# Design review: a nanobody against an Asgard exonuclease

The target is an exonuclease from the Asgard group: MPTLSESLKNIYVVLHNVHSASKTVETAQVVYGLGFSNFVVSKAEGSAAQAGVPDANRLAMKMKQNFMVLPDLKDVLEVLNIERPLLITSPVLTKERLDLNQLFERTKSEERIAIILSGSNSSFSRKEMDLGECRSLEARVDIGPAGTAAIILYALSMKE

The starting nanobody, numbered sequentially rather than by an antibody scheme: QVQLVESGGGLAKPGGSLRLSCVATGTISRLLNPGWYRQAPGKDRELVAEITEDGSTKYADSVKGRFTISRDDAKNAVYLQMSDLKSEDTAVYYCNIDMEFDHHGRDGELYYWGQGTRVTVSS

Backbone model:
């Protein structure tokens, strides 16, 4: 399993408002599989809560990585002291694209960086979007949380 | 903000002793099953010791009788007393915390690793 530089150890991938066990496990697999240490689930419901979260926890234990489960997005921001949350929204809803060079420069500080992905087809609420910076990938449509994590994390890993 | 602070590593001679500490800071309700792991160069991370909420302990065979894990729930801390150190104990030692916390009246759960502290036993 690849080992990331110390500057990328501050990245936390947050899967928020997820109802699907498969989305939960697949996103965890992407995060840990690309050598990133920190996966967080907030507001898990349905099969995500009942099966996805336990399965993601077992994967974290097997791969000896970090896993957190919190009730809501605000709890994540407070527990981790996230000042500039980055919400990855649908390219249809948000025109401002994620600047991967700028994000990589942020990783060089001691700041914990939360990359927040929606586990719901309805995306984030307006109240949630007001919590941080909304950015989208250069894609025609929303490609889901695992795909989004894969693109962002792979790009960051290539820059170090 | 939640942090794990490890300390107590360093250089020791064979037969010596070290005491590792891991303190979880931030909003914490209780530790569940904390433990210590180690990773020698070129090897996978392996369990050294763990201690359950009810005080039950488990040790790797290679450290039984030489190492003692303990916990201080008032301080949210886990300790590893290492005695009769051997060269094969040389590794980076990681604290692992499985814990539960209350955040605004709603419970959260965290499975989290420390940064590691190096222990070197030179012969």
């Amino acid at each position: 399993m690849p080992t990331l530089s110390e500057s990328l150890k501050n990245i936390y991938v947050v899967l928020h408002n997820v109802h699907s066990a498969s989305k939960t496990v697949e996103t965890a697999q992407v995060v840990y599989g690309l050598g990133f240490s920190n996966f967080v689930v907030s507001k898990a419901e349905g099969s995500a809560a009942q099966a996805g979260v336990p399965d993601a926890n077992r994967l974290a234990m097997k791969m000896k990585q970090n896993f957190m489960v919190l009730p809501d997005l605000k709890d994540v921001l407070e527990v981790l002291n996230i000042e500039r949350p980055l919400l990855i929204t649908s390219p249809v809803l948000t025109k401002e694209r994620l600047d991967l060079n700028q994000l990589f420069e942020r990783t060089k500080s001691e700041e914990r960086i939360a990359i927040i992905l929606s586990g719901s087809n309805s995306s984030f609420s307006r109240k949630e979007m007001d919590l941080g910076e909304c950015r989208s990938l250069e894609a025609r449509v929303d490609i889901g949380p695992a795909g989004t994590a894969a693109i962002i994390l792979y790009a960051l890993s290539m820059k170090e | 903000q939640v942090q794990l602070v490890e300390s107590g590593g360093g250089l020791a001679k064979p037969g010596g002793s070290l005491r590792l500490s891991c303190v979880a800071t931030g909003t914490i309700s209780r530790l569940l099953n904390p433990g210590w792991y180690r990773q020698a160069p070129g090897k996978d991370r392996e369990l050294v010791a763990e201690i359950t909420e009810d005080g039950s302990t488990k040790y790797a065979d290679s450290v039984k009788g030489r190492f003692t894990i303990s916990r201080d729930d008032a301080k949210n801390a886990v300790y590893l007393q290492m005695s009769d150190l051997k060269s094969e104990d040389t590794a980076v030692y990681y604290c692992n915390i499985d814990m539960e916390f209350d955040h605004h009246g709603r419970d959260g759960e965290l499975y989290y690793w420390g940064q590691g502290t190096r222990v070197t036993v030179s012969s």

All structures and effects on binding described here are computed predictions, not laboratory measurements.

## CDR3 along the target's N66–L70 strand and at D75

The first variant makes Y112->T in the binder's CDR3, replacing a tyrosine that hydrogen-bonds to target Y12 and rests against target N66 and M68. It ranks higher and becomes the parent sequence. T112 hydrogen-bonds to N66, while binder Q1 and V2 lose contacts with target N81 and V79. A residue without the bulky ring may fit this end of the strand more easily.

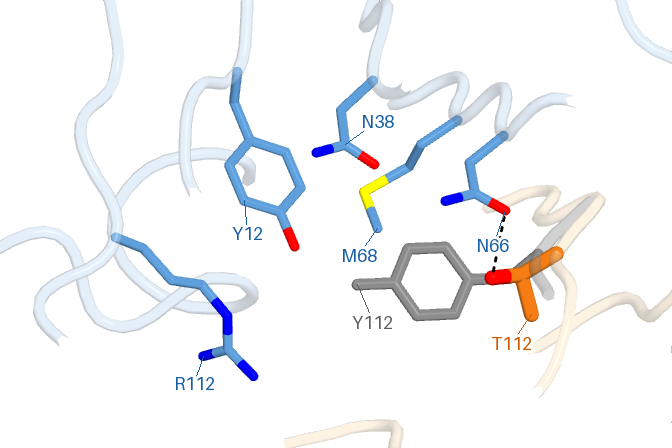
Y112->T, with the old side chain in gray, the new one in orange, and target Y12, N38, N66, M68 and R112 in blue. In every panel, a dashed line is a polar contact in that particular model; only those that persist from model to model count as bonds in the text.

R106->Y replaces an arginine that lies against target P71 and forms a salt bridge with target D75. Predicted binding is sharply reduced. The nanobody can no longer be placed reliably, plausibly because tyrosine offers the aspartate no opposite charge.

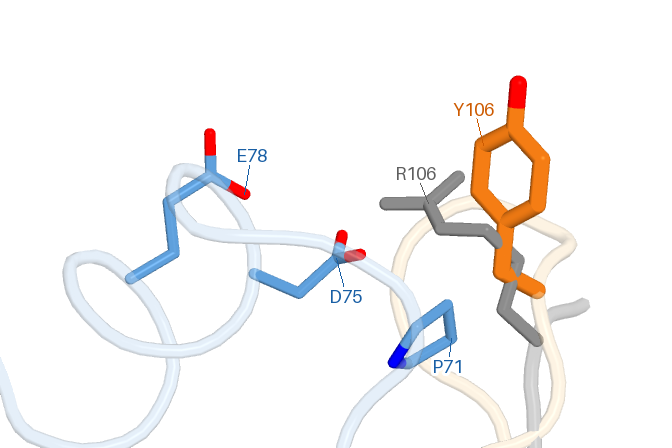
R106->Y beside target P71, D75 and E78.

G108->Y/T112->N changes a glycine that skims target V69 and L70, along with the threonine bonded to target N66. This variant ranks far lower. Its pose is uncertain, and although crowding at binder position 108 is possible, the pair does not separate the two effects.

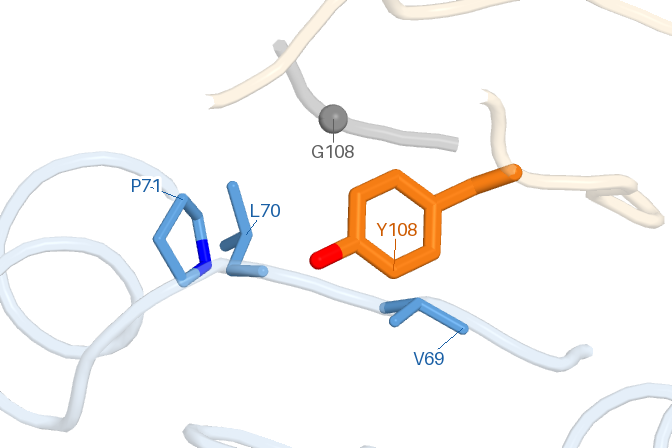
G108->Y laid onto the earlier design's pose, with target V69, L70 and P71.

R106->Y/E109->M alters the arginine paired with target D75 and a glutamate whose backbone hydrogen-bonds to that of target V69. The modelled interface deteriorates badly. M109 keeps the backbone bond and contacts target N57, F67 and V69, and binder H104 gains a hydrogen bond to target E78, but Y106 retains only target P71. The lost salt bridge is the likely cause, since R106->Y is damaging alone.

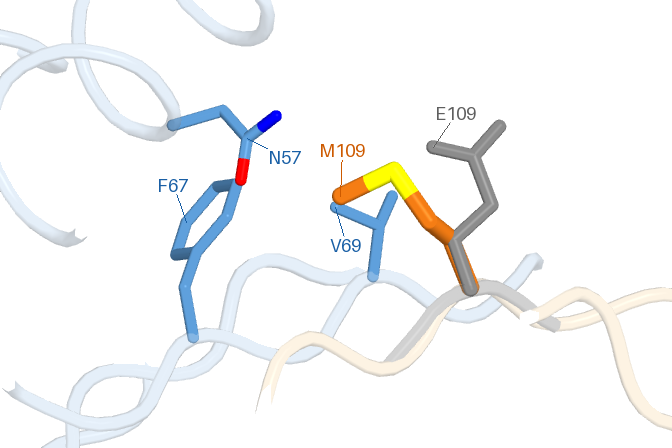
E109->M with target N57, F67 and V69.

L110->V shortens the leucine that rests on target M68. It ranks far below the parent sequence. No dependable pose emerges, perhaps because valine, which branches next to the backbone, cannot reproduce leucine's fit against the methionine.

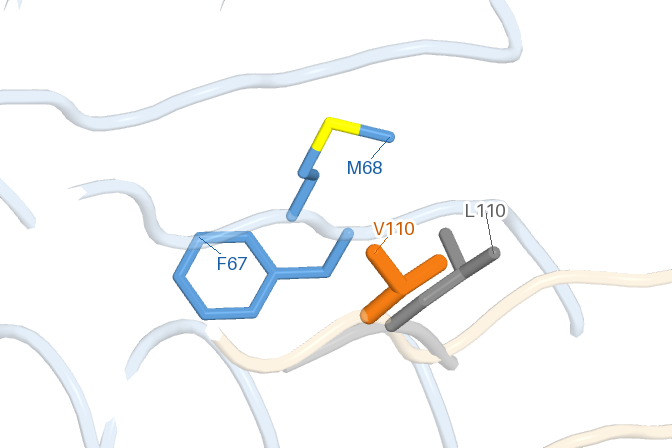
L110->V beside target F67 and M68.

E109->F puts an aromatic ring on the residue that pairs with the backbone of target V69. Predicted binding is improved, and F109 is carried forward. The backbone bond persists and the residue now also sits against V69, although binder R106 loses some packing with target D75. A nonpolar side chain probably suits the valine better than a carboxylate does.

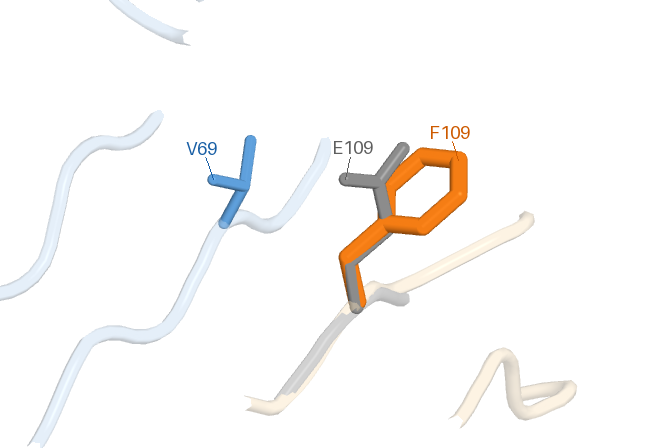
E109->F with target V69.

## The acidic patch at D75 and E78 and the adjoining strand

H103->R/F109->L replaces a histidine that touches target D75 and V79 and hydrogen-bonds to target E78, together with the phenylalanine on target V69. The modelled interface deteriorates severely. With the pose unresolved, the cause could be a poor fit for arginine, the loss of the phenyl ring, or both.

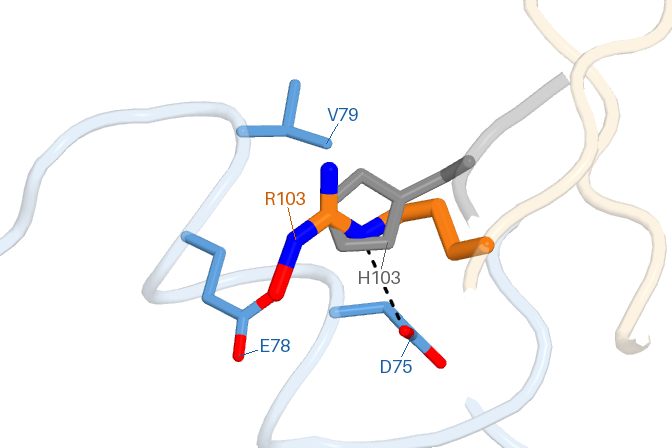
H103->R with target D75, E78 and V79.

R106->W exchanges the arginine at target P71 and D75 for a large, neutral ring system. The variant ranks much lower. Tryptophan contacts target L70, P71 and D75 but forms no salt bridge, which suggests that broader packing cannot stand in for charge here.

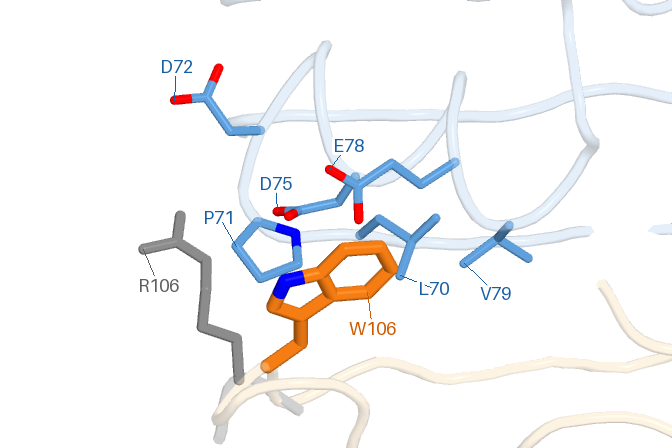
R106->W among target L70, P71, D72, D75, E78 and V79.

G108->E/T112->S changes the glycine near target V69 and L70 and the threonine at target N66. Predicted binding is greatly reduced. The complex has no reliable arrangement. Serine keeps a hydroxyl, so an acid beside nonpolar residues is the likelier problem, though neither substitution is tested alone.

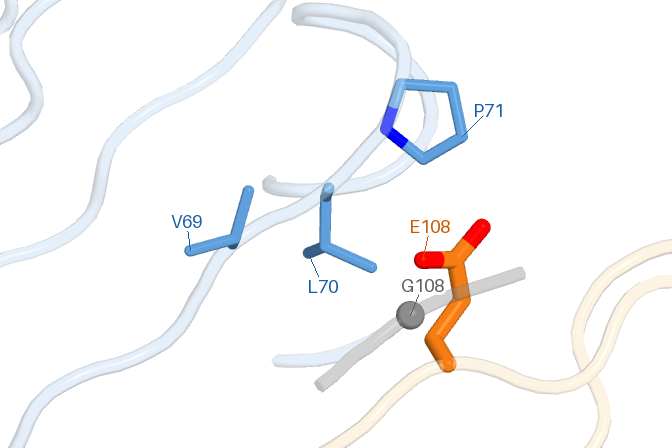
G108->E near target V69, L70 and P71.

In H104->R/Y111->N, the original histidine only brushes target E78, while the tyrosine lies on target A60 and M61 and pairs with the backbone of target F67. The modelled interface improves, and both substitutions join the parent sequence. R104 forms a salt bridge with E78, and N111 keeps the backbone pairing while hydrogen-bonding to target N57. Binder N96 and W113 now contact M61. The new charge pair and the rearrangement around the smaller residue may both help, but their shares are unknown.

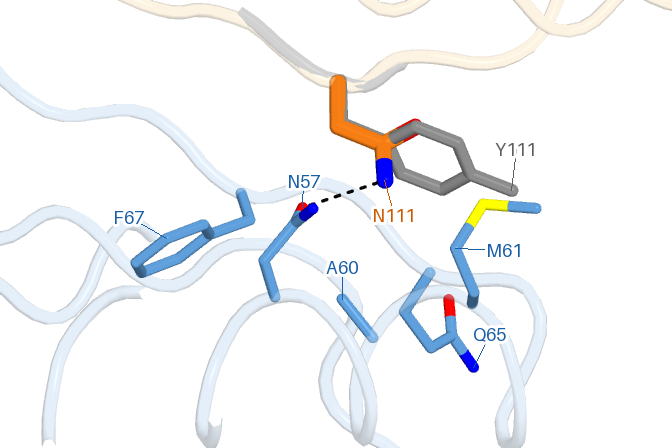
Y111->N with target N57, A60, M61, Q65 and F67.

## The strand at N66 and M68 and the helix at M61

L110->P places proline where leucine meets target M68. It ranks far lower. The nanobody's position becomes uncertain, possibly because proline gives up leucine's reach and constrains the backbone between binder residues 109 and 111, both of which pair with the target strand.

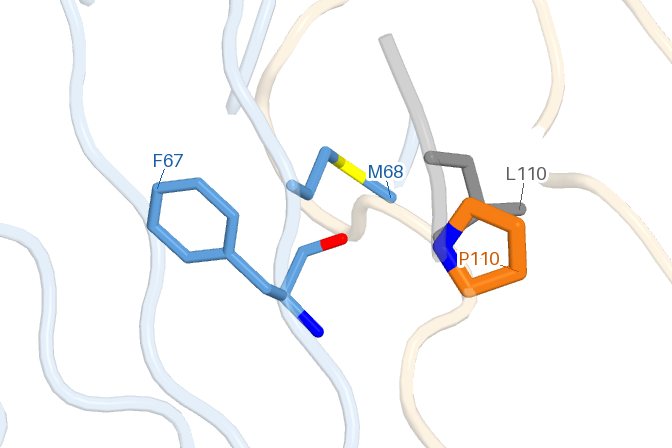
L110->P laid onto the earlier design's pose, with target F67 and M68.

T112->K replaces the threonine that hydrogen-bonds to target N66. Predicted binding is essentially unchanged, and T112 stays. Lysine makes only marginal contact with N66, so that hydrogen bond seems dispensable, and the earlier gain here may owe more to removing tyrosine.

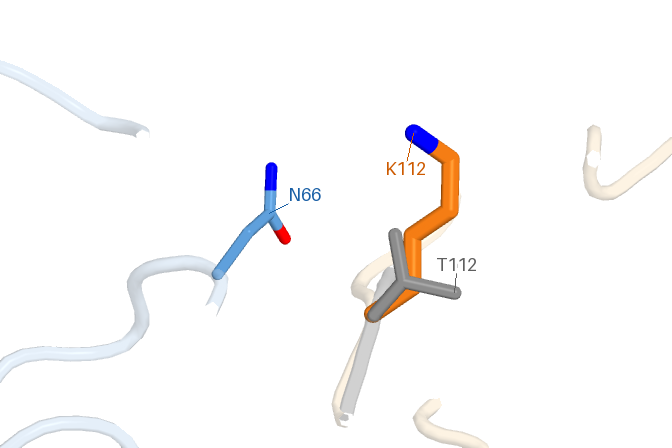
T112->K beside target N66.

N96->W/G108->W enlarges both the asparagine against target M61 and the glycine near target V69 and L70. The modelled interface deteriorates markedly. There is no trustworthy pose to interpret, and either tryptophan could be too large for its site.

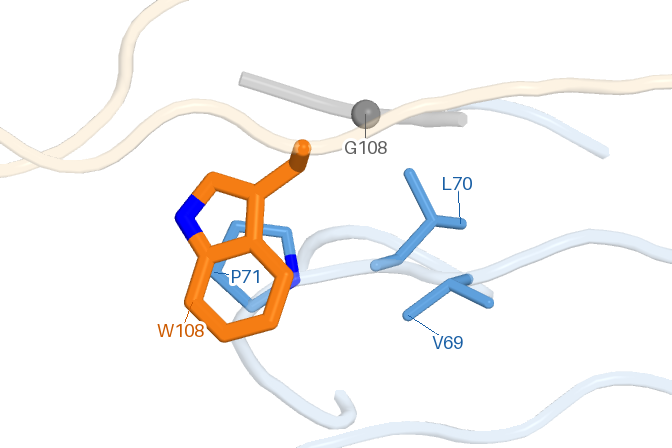
G108->W near target V69, L70 and P71.

## The CDR3 loop beside target P71

D107->L changes an aspartate that only grazes target P71. The variant ranks about level with the parent sequence and is not retained. Leucine is just as peripheral, which probably explains why losing the charge matters so little.

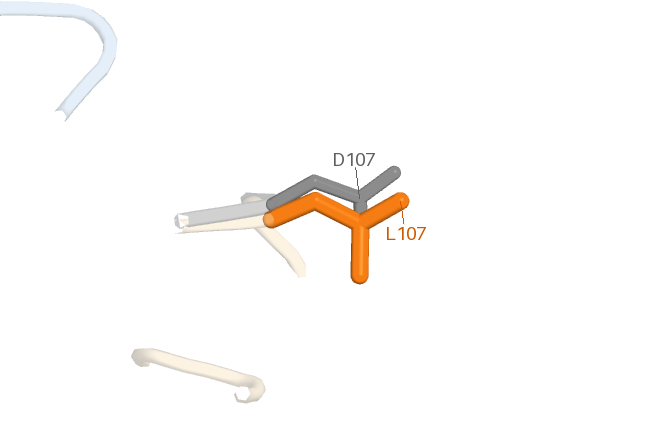
D107->L, with no target residue close enough to be drawn.

G108->Y, now on its own, adds a ring to the glycine beside target V69 and L70. Predicted binding is strongly reduced. Tyrosine makes contact with target L70, P71 and V79, so the contacts do not explain the result. Every variant that replaces this glycine fares poorly, suggesting that the loop needs its small size or backbone freedom.

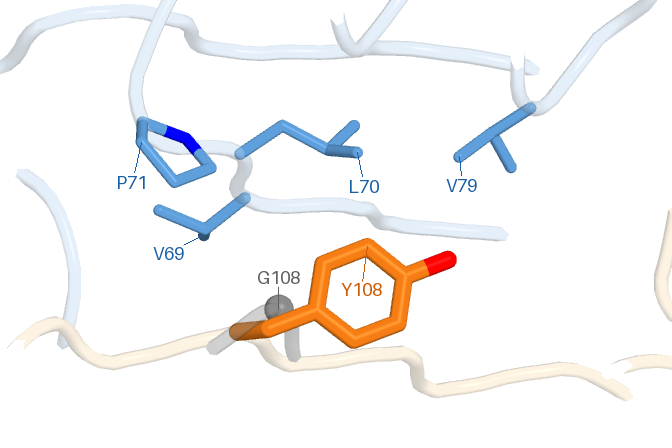
G108->Y with target V69, L70, P71 and V79.

R106->K/D107->L changes the arginine that engages target P71 and D75 and the peripheral aspartate next to it. Predicted binding is about the same, and the parent sequence stands. K106 preserves the packing and the D75 salt bridge, while L107 remains at the fringe of P71. Set against the tyrosine and tryptophan variants, this points to positive charge as the important feature of binder position 106.

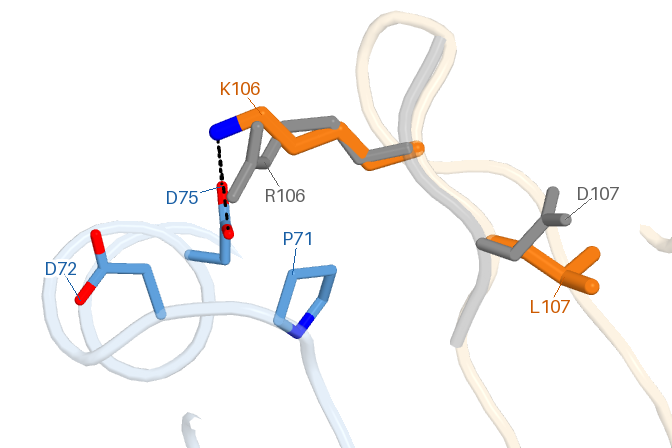
R106->K/D107->L with target P71, D72 and D75.

## The whole interface

The best design carries H104->R/E109->F/Y111->N/Y112->T. It ranks far higher than the starting nanobody, and its interface is predicted with confidence.

Its sequence is: QVQLVESGGGLAKPGGSLRLSCVATGTISRLLNPGWYRQAPGKDRELVAEITEDGSTKYADSVKGRFTISRDDAKNAVYLQMSDLKSEDTAVYYCNIDMEFDHRGRDGFLNTWGQGTRVTVSS

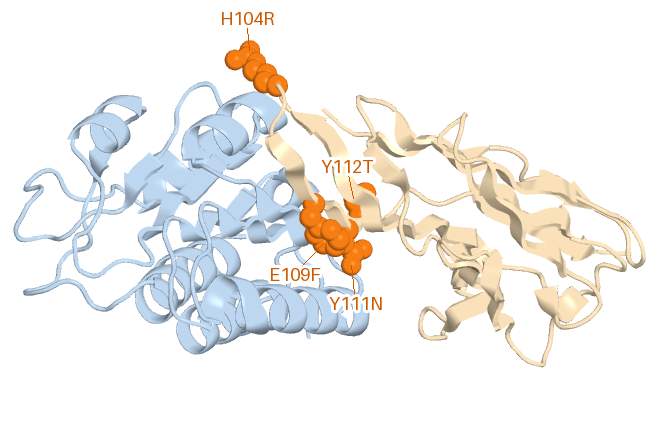
The final complex, with the target in pale blue, the binder in pale orange and the side chains that differ from the start as orange spheres.

The predictions favor a CDR3 that runs along the target's N66–L70 strand, with binder positions 109 and 111 hydrogen-bonded to the backbone of target V69 and F67. Binder position 109 does better with phenylalanine than with glutamate, and in the final model it contacts target N57, F67 and V69. Binder position 110 favors leucine against target M68, and position 112 accepts threonine or lysine, with tyrosine less suitable. Binder F101 provides nonpolar contact with target L70 and V79, while framework W113 lies against target M61, K64 and Q65, although neither is varied here.

At the acidic patch, the predictions favor arginine or lysine at binder position 106, facing target D75. Binder R104, facing target E78, and binder N111, facing target N57, are supported as a pair. Binder H103 is worth keeping, though its only replacement comes with another substitution, and position 107 tolerates either aspartate or leucine.

In the binder, the models argue against aromatic residues at 106, valine or proline at 110, and replacing G108, even when a larger side chain touches more of the target.